# Fitting a nanobody to a FeoA family protein

A phenylalanine projects from a helix of the target, a FeoA family protein from Campylobacterales. Beside its ring sits an aspartate, and nearby loops and strands offer a mixture of hydrophobic side chains and polar groups.

Target sequence: MTLDEIIPYKPAIIKEITASGILLQKLFDMGFIEGTSIKLIRHSPLKDPIEVELLSYHITLRVNEAKAVKVSYE

Starting nanobody sequence: QWQLVESGGGLVQAGGSLRLSCTASGFTSRRYTMGWYRQTAGNEREWVAFIFSSGRLVYADSVKGRFTISRDNAKNTVYLQMNSLKPEDTAVYYCATHAIDTSRGDRQKSYWGQGTPVTVSS

The predicted pose of the binder on its target:
């Protein structure tokens, strides 16, 4: 499943980043490291962007960017 | 391939300090994150602190205010200064590097040191 699809506040594990090029570099620089726990906090009132918690801080992402982040609960 | 060598672990009394070092060699990527994990018996490794290639620092809530991560680029060395140590900080501390492998299909890879034991006695 992808990051934009997870249940809010339920921790998930980053399994794979399917982006390439500039988006891959952006996600890596923001701390999207495979094996790291991540939580969806909320969608914005306009449903895009989303807010997530990663490495003890909060980030906003566009939904299309979040689809490049594959996660699982186990 | 990255090679990571840790040092600085040992036995210390609660309230004391230790400084861990991790020296990296064999660089094959220009974009990487270095940091520290720790592992207690029967548990999974948990992240402690990272320093990003940008210089940005992150700390786990359990160590914030007591531990400081730093980098000496001239020596390719990352340090973890651990102050006000508590018995619950007892663990094997691992240096790790996360990097993007730009071979076929751009992928993240992780590299690990052998671990350095830290024991904090009460």
């Amino acid at each position: 499943m992808t990051l934009d699809e997870i249940i809010p506040y339920k921790p998930a594990i980053i399994k794979e980043i399917t982006a390439s090029g500039i988006l891959l570099q952006k996600l890596f620089d923001m701390g999207f490291i495979e094996g790291t726990s991540i939580k969806l906090i909320r969608h914005s009132p306009l449903k895009d962007p989303i807010e997530v918690e990663l490495l003890s801080y909060h980030i906003t992402l566009r939904v299309n960017e979040a689809k490049a982040v594959k996660v699982s609960y186990e | 391939q990255w090679q990571l060598v840790e040092s600085g672990g040992g036995l210390v009394q609660a309230g004391g300090s230790l400084r861990l070092s991790c020296t990296a060699s064999g660089f094959t990527s220009r974009r990487y994150t270095m940091g520290w994990y720790r592992q207690t018996a029967g548990n999974e490794r948990e992240w402690v602190a990272f320093i990003f290639s940008s210089g940005r620092l992150v700390y786990a809530d359990s160590v914030k205010g007591r531990f400081t991560i730093s980098r000496d680029n001239a020596k390719n060395t990352v340090y973890l200064q651990m102050n006000s140590l508590k018995p619950e900080d007892t663990a094997v501390y691992y240096c790790a590097t996360h990097a993007i492998d730009t071979s076929r299909g751009d992928r993240q890879k992780s590299y690990w040191g052998q671990g350095t034991p830290v024991t904090v006695s009460s």

Numbering is sequential along each chain and follows no antibody scheme. Every structure here is computed, and effects on binding are estimated from the modelled interfaces, not measured. Each mutant is made from the best design so far and compared with it.

## The CDRs around the target helix

The first mutant changes phenylalanine 52 to serine, arginine 56 to serine and tyrosine 59 to arginine, and is predicted to impair binding. In the starting CDR2, Phe52 rests against target Gly31 and Leu55, Arg56 hydrogen bonds to target Tyr57, and Tyr59 grazes target Ser56. Serines are probably too short to preserve that fit, although the mutant cannot be placed reliably on the target.

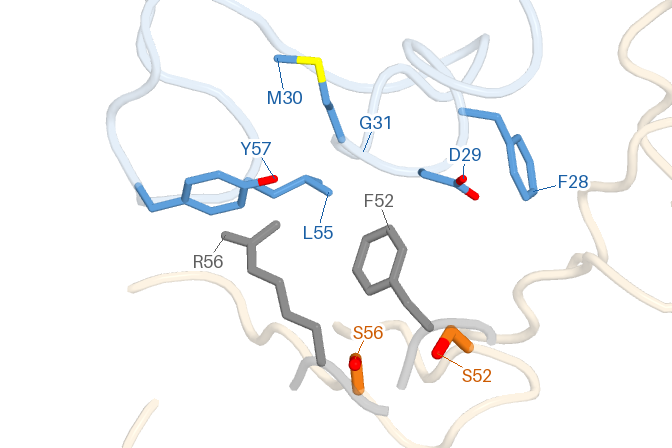
Phenylalanine 52 to serine and arginine 56 to serine near target Gly31, Leu55 and Tyr57, with old side chains gray, new ones orange and target residues blue. In every panel, a dashed line is a polar contact in that particular model; the text goes by what most predictions agree on, which may be fewer bonds.

Changing arginine 31 to asparagine, alanine 99 to phenylalanine and glutamine 108 to histidine is predicted to be deleterious. Arg31 in CDR1 forms a salt bridge with target Asp29. In CDR3, Ala99 skims target Phe28, and Gln108 hydrogen bonds to the target backbone at Phe32 and Glu34. No dependable complex emerges, so lost polar contacts and added bulk are both possible causes.

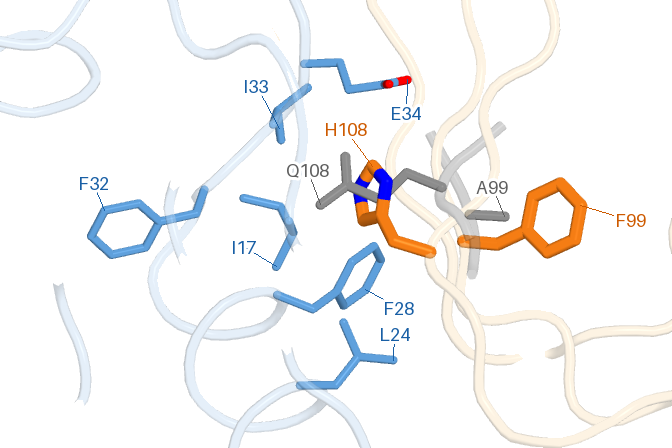
Glutamine 108 to histidine and alanine 99 to phenylalanine, with target Phe28, Phe32 and Glu34.

Together, arginine 31 to lysine, phenylalanine 52 to tyrosine and arginine 56 to glutamate are predicted to impair binding severely. The new contacts are uncertain. Lysine keeps the charge that pairs with target Asp29, but a hydroxyl near target Leu55 or a reversed charge beside target Tyr57 may fit poorly.

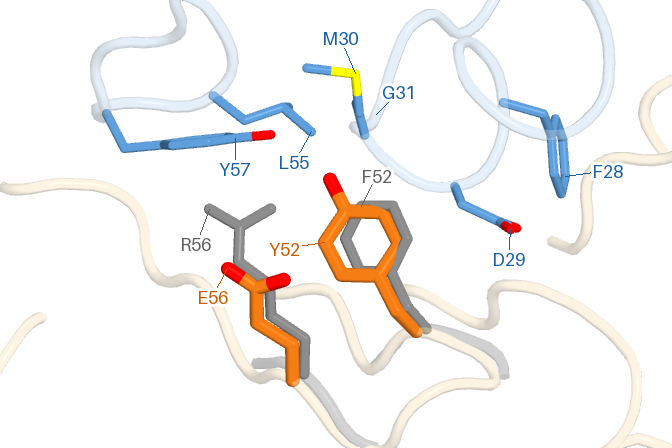
Phenylalanine 52 to tyrosine and arginine 56 to glutamate, overlaid on the earlier pose near target Gly31, Leu55 and Tyr57.

The combination of arginine 31 to isoleucine, threonine 33 to valine and phenylalanine 52 to leucine is predicted to improve binding. Ile31 gives up the salt bridge and lies against target Gln25 and Phe28, while Val33 meets the ring that threonine only brushes. Leu52 keeps contact with target Gly31. Binder Ser53 gains a hydrogen bond to target Asp29, and binder Arg56 loses its bond to target Tyr57. Better hydrophobic cover for the ring may explain the gain, though no replacement is tested alone. All three are carried forward.

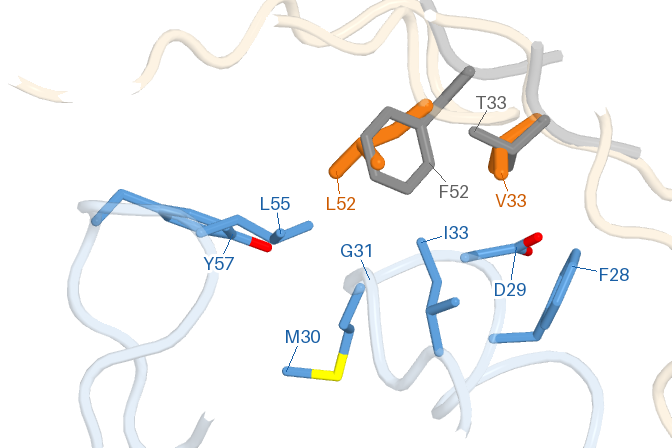
Phenylalanine 52 to leucine and threonine 33 to valine, with target Phe28, Gly31 and Ile33.

Reverting leucine 52 to phenylalanine while changing alanine 99 to glycine is predicted to be deleterious. Phe52 reaches target Asp29 and Leu55 as well as Gly31, and Gly99 remains marginal. Binder Tyr32 and Arg56 gain contacts, but Ile31 leaves target Gln25 and Phe28, and Ser53 loses its hydrogen bond. The larger ring or a more flexible CDR3 may shift the loops into a poorer arrangement.

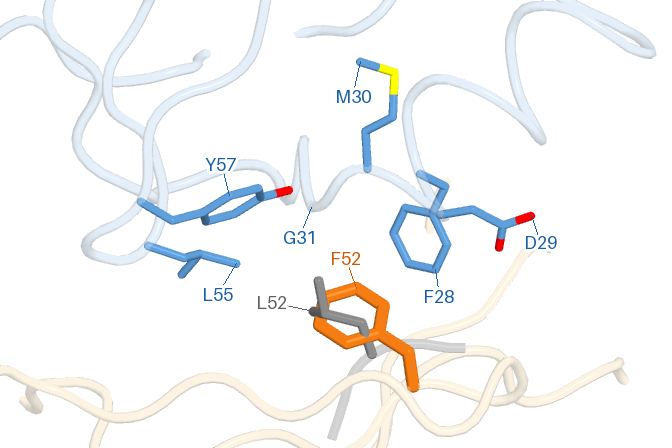
Leucine 52 to phenylalanine beside target Asp29, Gly31 and Leu55.

## The surface facing target Phe28 and Asp29

A large loss of binding is predicted for serine 53 to glutamate with tyrosine 59 to leucine. Ser53 hydrogen bonds to target Asp29, whereas Tyr59 only brushes target Leu55 and Ser56. Glutamate would plausibly repel the aspartate, but there is no trustworthy model to confirm this.

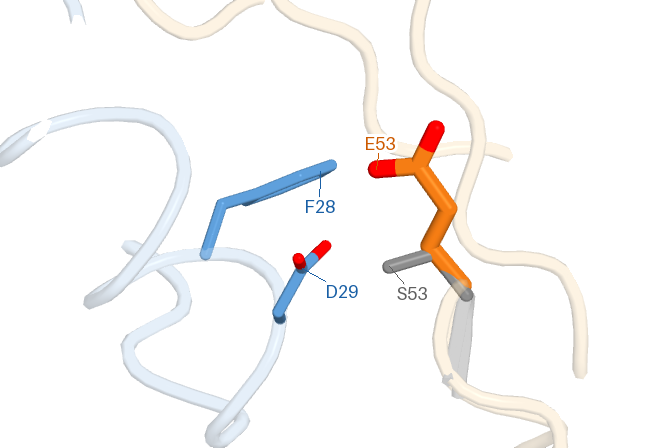
Serine 53 to glutamate beside target Phe28 and Asp29.

Pairing serine 53 to glutamate with histidine 98 to tyrosine is predicted to be strongly deleterious. His98 in CDR3 fits against target Phe28 and Ile33, where tyrosine may be too large. This mutant also lacks a clear placement, and the shared glutamate again suggests repulsion without isolating it.

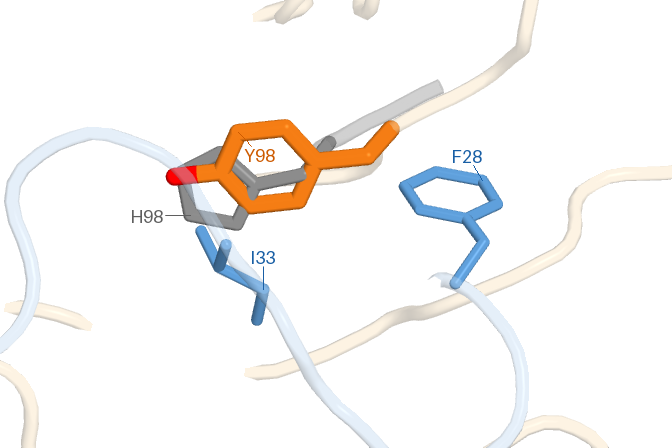
Histidine 98 to tyrosine beside target Phe28 and Ile33.

Changing arginine 30 to aspartate and serine 53 to arginine is predicted to be strongly beneficial. Arg53 lies along target Phe28 and Asp29 and replaces serine's hydrogen bond with a salt bridge, while binder Ile31 loses touch with target Gln25. Arginine seems well suited here, offering a hydrocarbon stem to the ring and a positive tip to the acid. Position 30 makes no lasting contact before or after, though an indirect contribution remains possible. Both replacements join the best design so far.

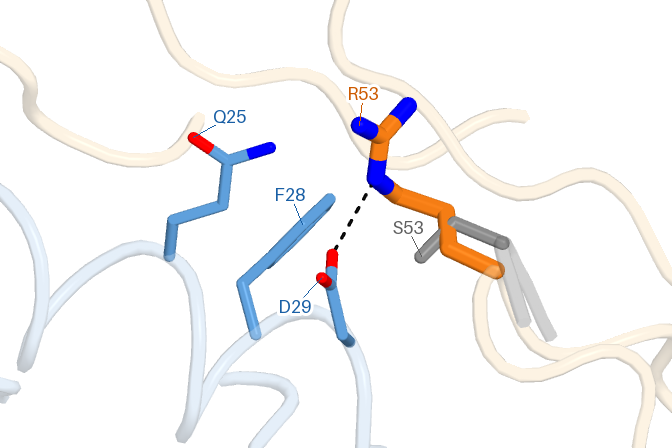
Serine 53 to arginine, with target Gln25, Phe28 and Asp29.

In CDR1, isoleucine 31 to aspartate with tyrosine 32 to valine is predicted to impair binding greatly. Ile31 rests on target Phe28 and Tyr32 grazes it, but neither new residue holds a target contact. A new hydrogen bond from the backbone of binder Tyr59 to target Ser56 apparently cannot make up for uncovering the ring.

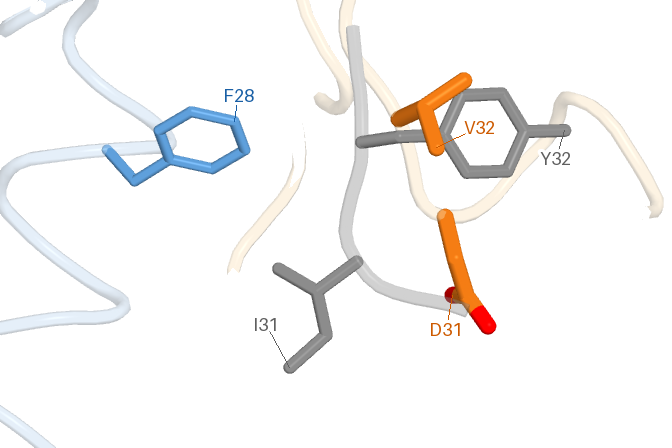
Isoleucine 31 to aspartate and tyrosine 32 to valine near target Phe28.

## The CDR2 and CDR3 flanks

Changing leucine 52 to glycine and glutamine 108 to arginine is predicted to be highly deleterious. In the best design so far, Leu52 touches target Gly31 and Tyr57, and Gln108 lies against target Phe28 and Glu34 while bonding to the backbone. Glycine could leave a gap and arginine could overshoot the backbone partners, but the mutant's position is unresolved.

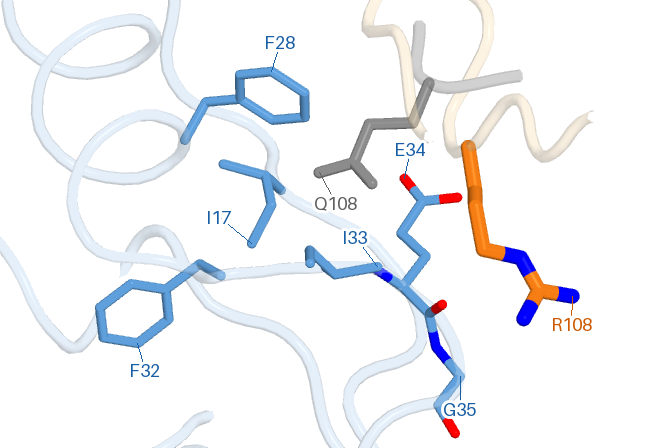
Glutamine 108 to arginine, overlaid on the earlier pose near target Phe28, Phe32 and Glu34.

Returning arginine 53 to serine, along with arginine 107 to lysine, is predicted to impair binding. Ser53 keeps only a hydrogen bond to target Asp29. Lys107 forms a salt bridge with target Glu16, which Arg107 scarcely reaches. This bridge seems a poor exchange for the combined ring contact and charge pairing of Arg53.

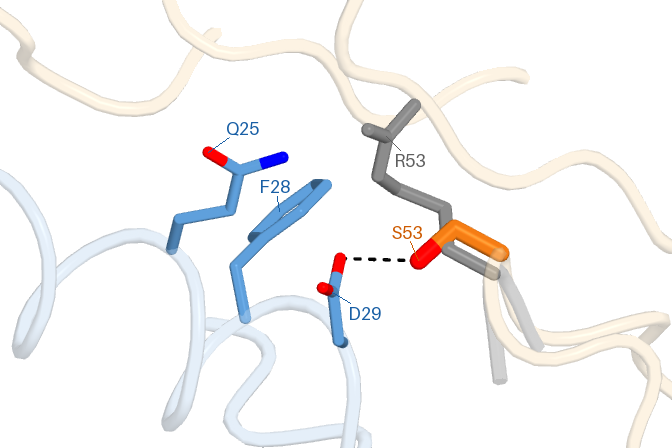
Arginine 53 to serine, with target Gln25, Phe28 and Asp29.

Severely impaired binding is predicted for leucine 52 to tyrosine, histidine 98 to tyrosine and glutamine 108 to asparagine. No convincing complex is obtained. The tyrosines may crowd target Gly31 and Phe28, while asparagine, one carbon shorter than glutamine, may hold its amide too far from the target backbone.

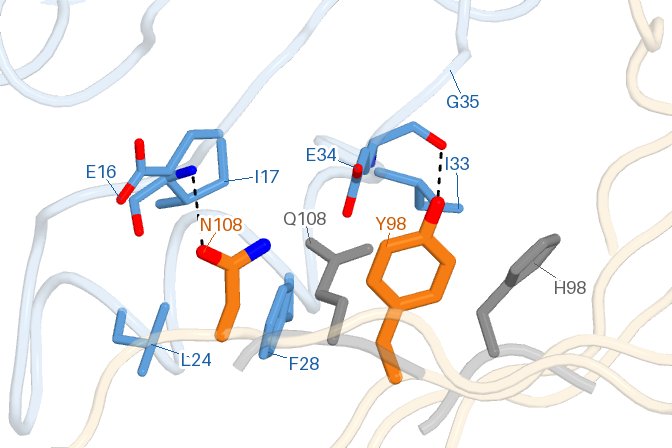
Glutamine 108 to asparagine and histidine 98 to tyrosine, with target Phe28, Ile33 and Glu34.

The mutant combining arginine 56 to phenylalanine, valine 58 to isoleucine and glutamine 108 to histidine is predicted to be strongly deleterious. Arg56 and Val58 both lean on target Tyr57, and Val58 also meets target Leu55. Altered shapes there, or loss of glutamine's backbone bonds, could be responsible, but the model is too uncertain to distinguish them.

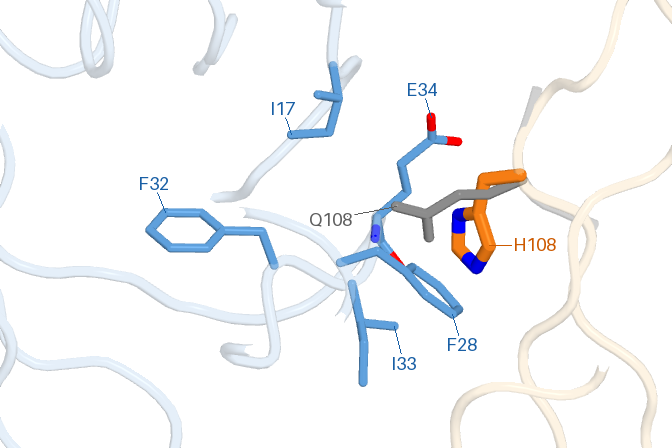
Glutamine 108 to histidine, overlaid on the earlier pose near target Phe28, Phe32 and Glu34.

Serine 54 to arginine with glutamine 108 to tyrosine is predicted to impair binding greatly. Position 54 loses its backbone hydrogen bond to target Asp29. Tyr108 adds contacts with target Ile17 and Leu24 and keeps the bond to Glu34, but not that to Phe32. The binder framework gains contacts around target Glu34 to Thr36, while Leu52 leaves target Tyr57 and Arg53 fits less closely against Asp29. The added contacts seem to come at the expense of CDR2.

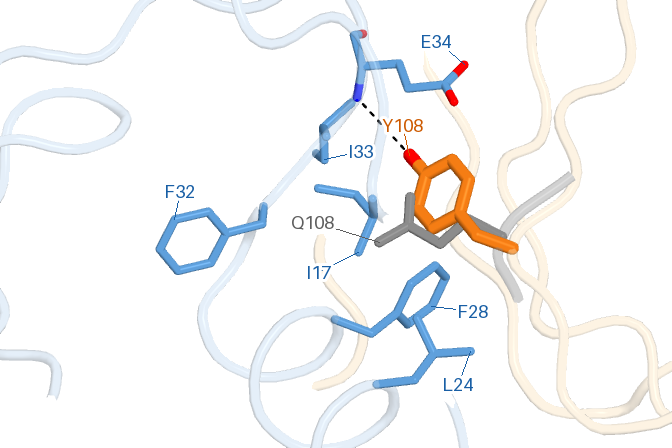
Glutamine 108 to tyrosine near target Ile17, Leu24, Phe28 and Glu34, with the old binder overlaid on the new pose.

A strongly deleterious effect is predicted for arginine 53 to serine with valine 58 to tryptophan. Serine cannot form the salt bridge to target Asp29, and tryptophan may overfill valine's space beside target Leu55 and Tyr57. The mutant has no reliable placement in which to check this.

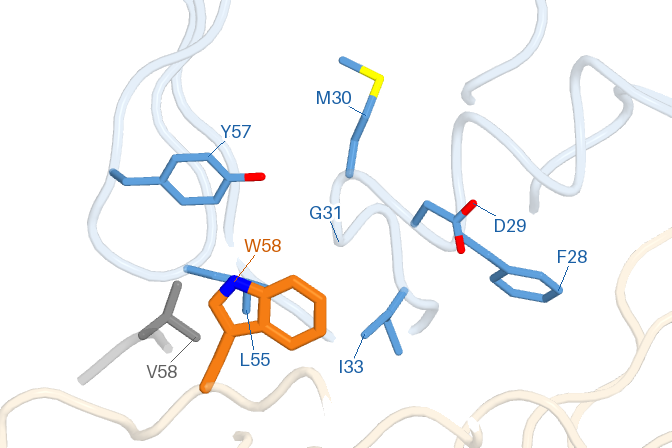
Valine 58 to tryptophan near target Leu55 and Tyr57.

Changing alanine 99 to glycine and arginine 107 to serine is predicted to impair binding severely. Position 99 still grazes target Phe28, and position 107 trades a faint contact with target Glu16 for faint ones with Ser20 and Leu24. These contacts do not explain so large an effect. A wider shift is possible, since binder Arg53 loosens against target Asp29 and binder Lys64 loses a hydrogen bond to the backbone of target Ser56.

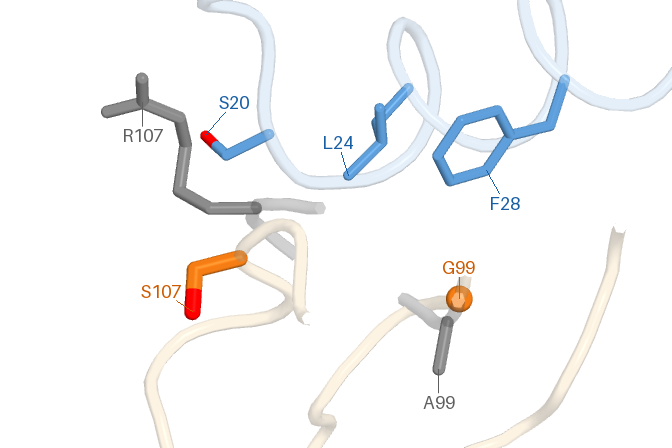
Arginine 107 to serine and alanine 99 to glycine near target Ser20, Leu24 and Phe28, with the old binder overlaid on the new pose.

Together, tyrosine 32 to phenylalanine, leucine 52 to isoleucine and arginine 53 to histidine are predicted to be highly deleterious. Phe32 and Ile52 keep their predecessors' contacts. His53 still touches target Asp29 but loses the salt bridge and the contact with target Phe28, making this shorter, mostly neutral side chain the likeliest cause.

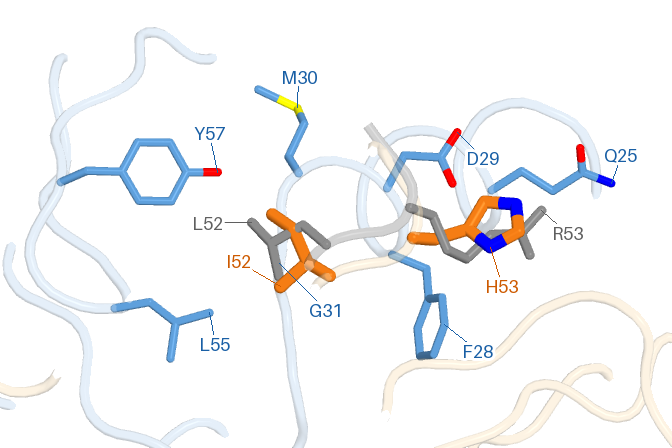
Leucine 52 to isoleucine and arginine 53 to histidine, with target Phe28, Asp29, Gly31 and Tyr57.

## The whole interface

The best design overall carries arginine 30 to aspartate, arginine 31 to isoleucine, threonine 33 to valine, phenylalanine 52 to leucine and serine 53 to arginine. Its interface is modelled with confidence, and its predicted binding is far better than that of the starting nanobody.

Final sequence: QWQLVESGGGLVQAGGSLRLSCTASGFTSDIYVMGWYRQTAGNEREWVAFILRSGRLVYADSVKGRFTISRDNAKNTVYLQMNSLKPEDTAVYYCATHAIDTSRGDRQKSYWGQGTPVTVSS

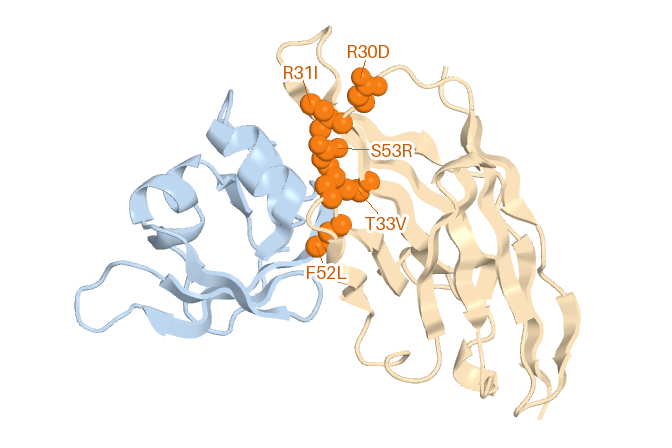
The final complex, with the target pale blue, the binder pale orange and side chains that differ from the start as orange spheres.

The predictions favor a binder that surrounds target Phe28, using aliphatic Ile31, Val33 and Ile100 together with His98. They favor a long, positive Arg53 that reaches both this ring and target Asp29, and a Gln108 whose amide meets the target backbone at Phe32 and Glu34. Medium-sized hydrophobic residues, Leu52 and Val58, suit the target surface around Gly31, Leu55 and Tyr57, while framework Trp47, Asp61 and Lys64 engage target Ser56.

The predictions disfavor mutants with acids at binder positions 31 or 53, large aromatic replacements at 52, 58 or 98, glycine at 52 or 99, or any tested substitute for Gln108. Because these replacements all occur in combinations, each warning is an inference about a position's needs.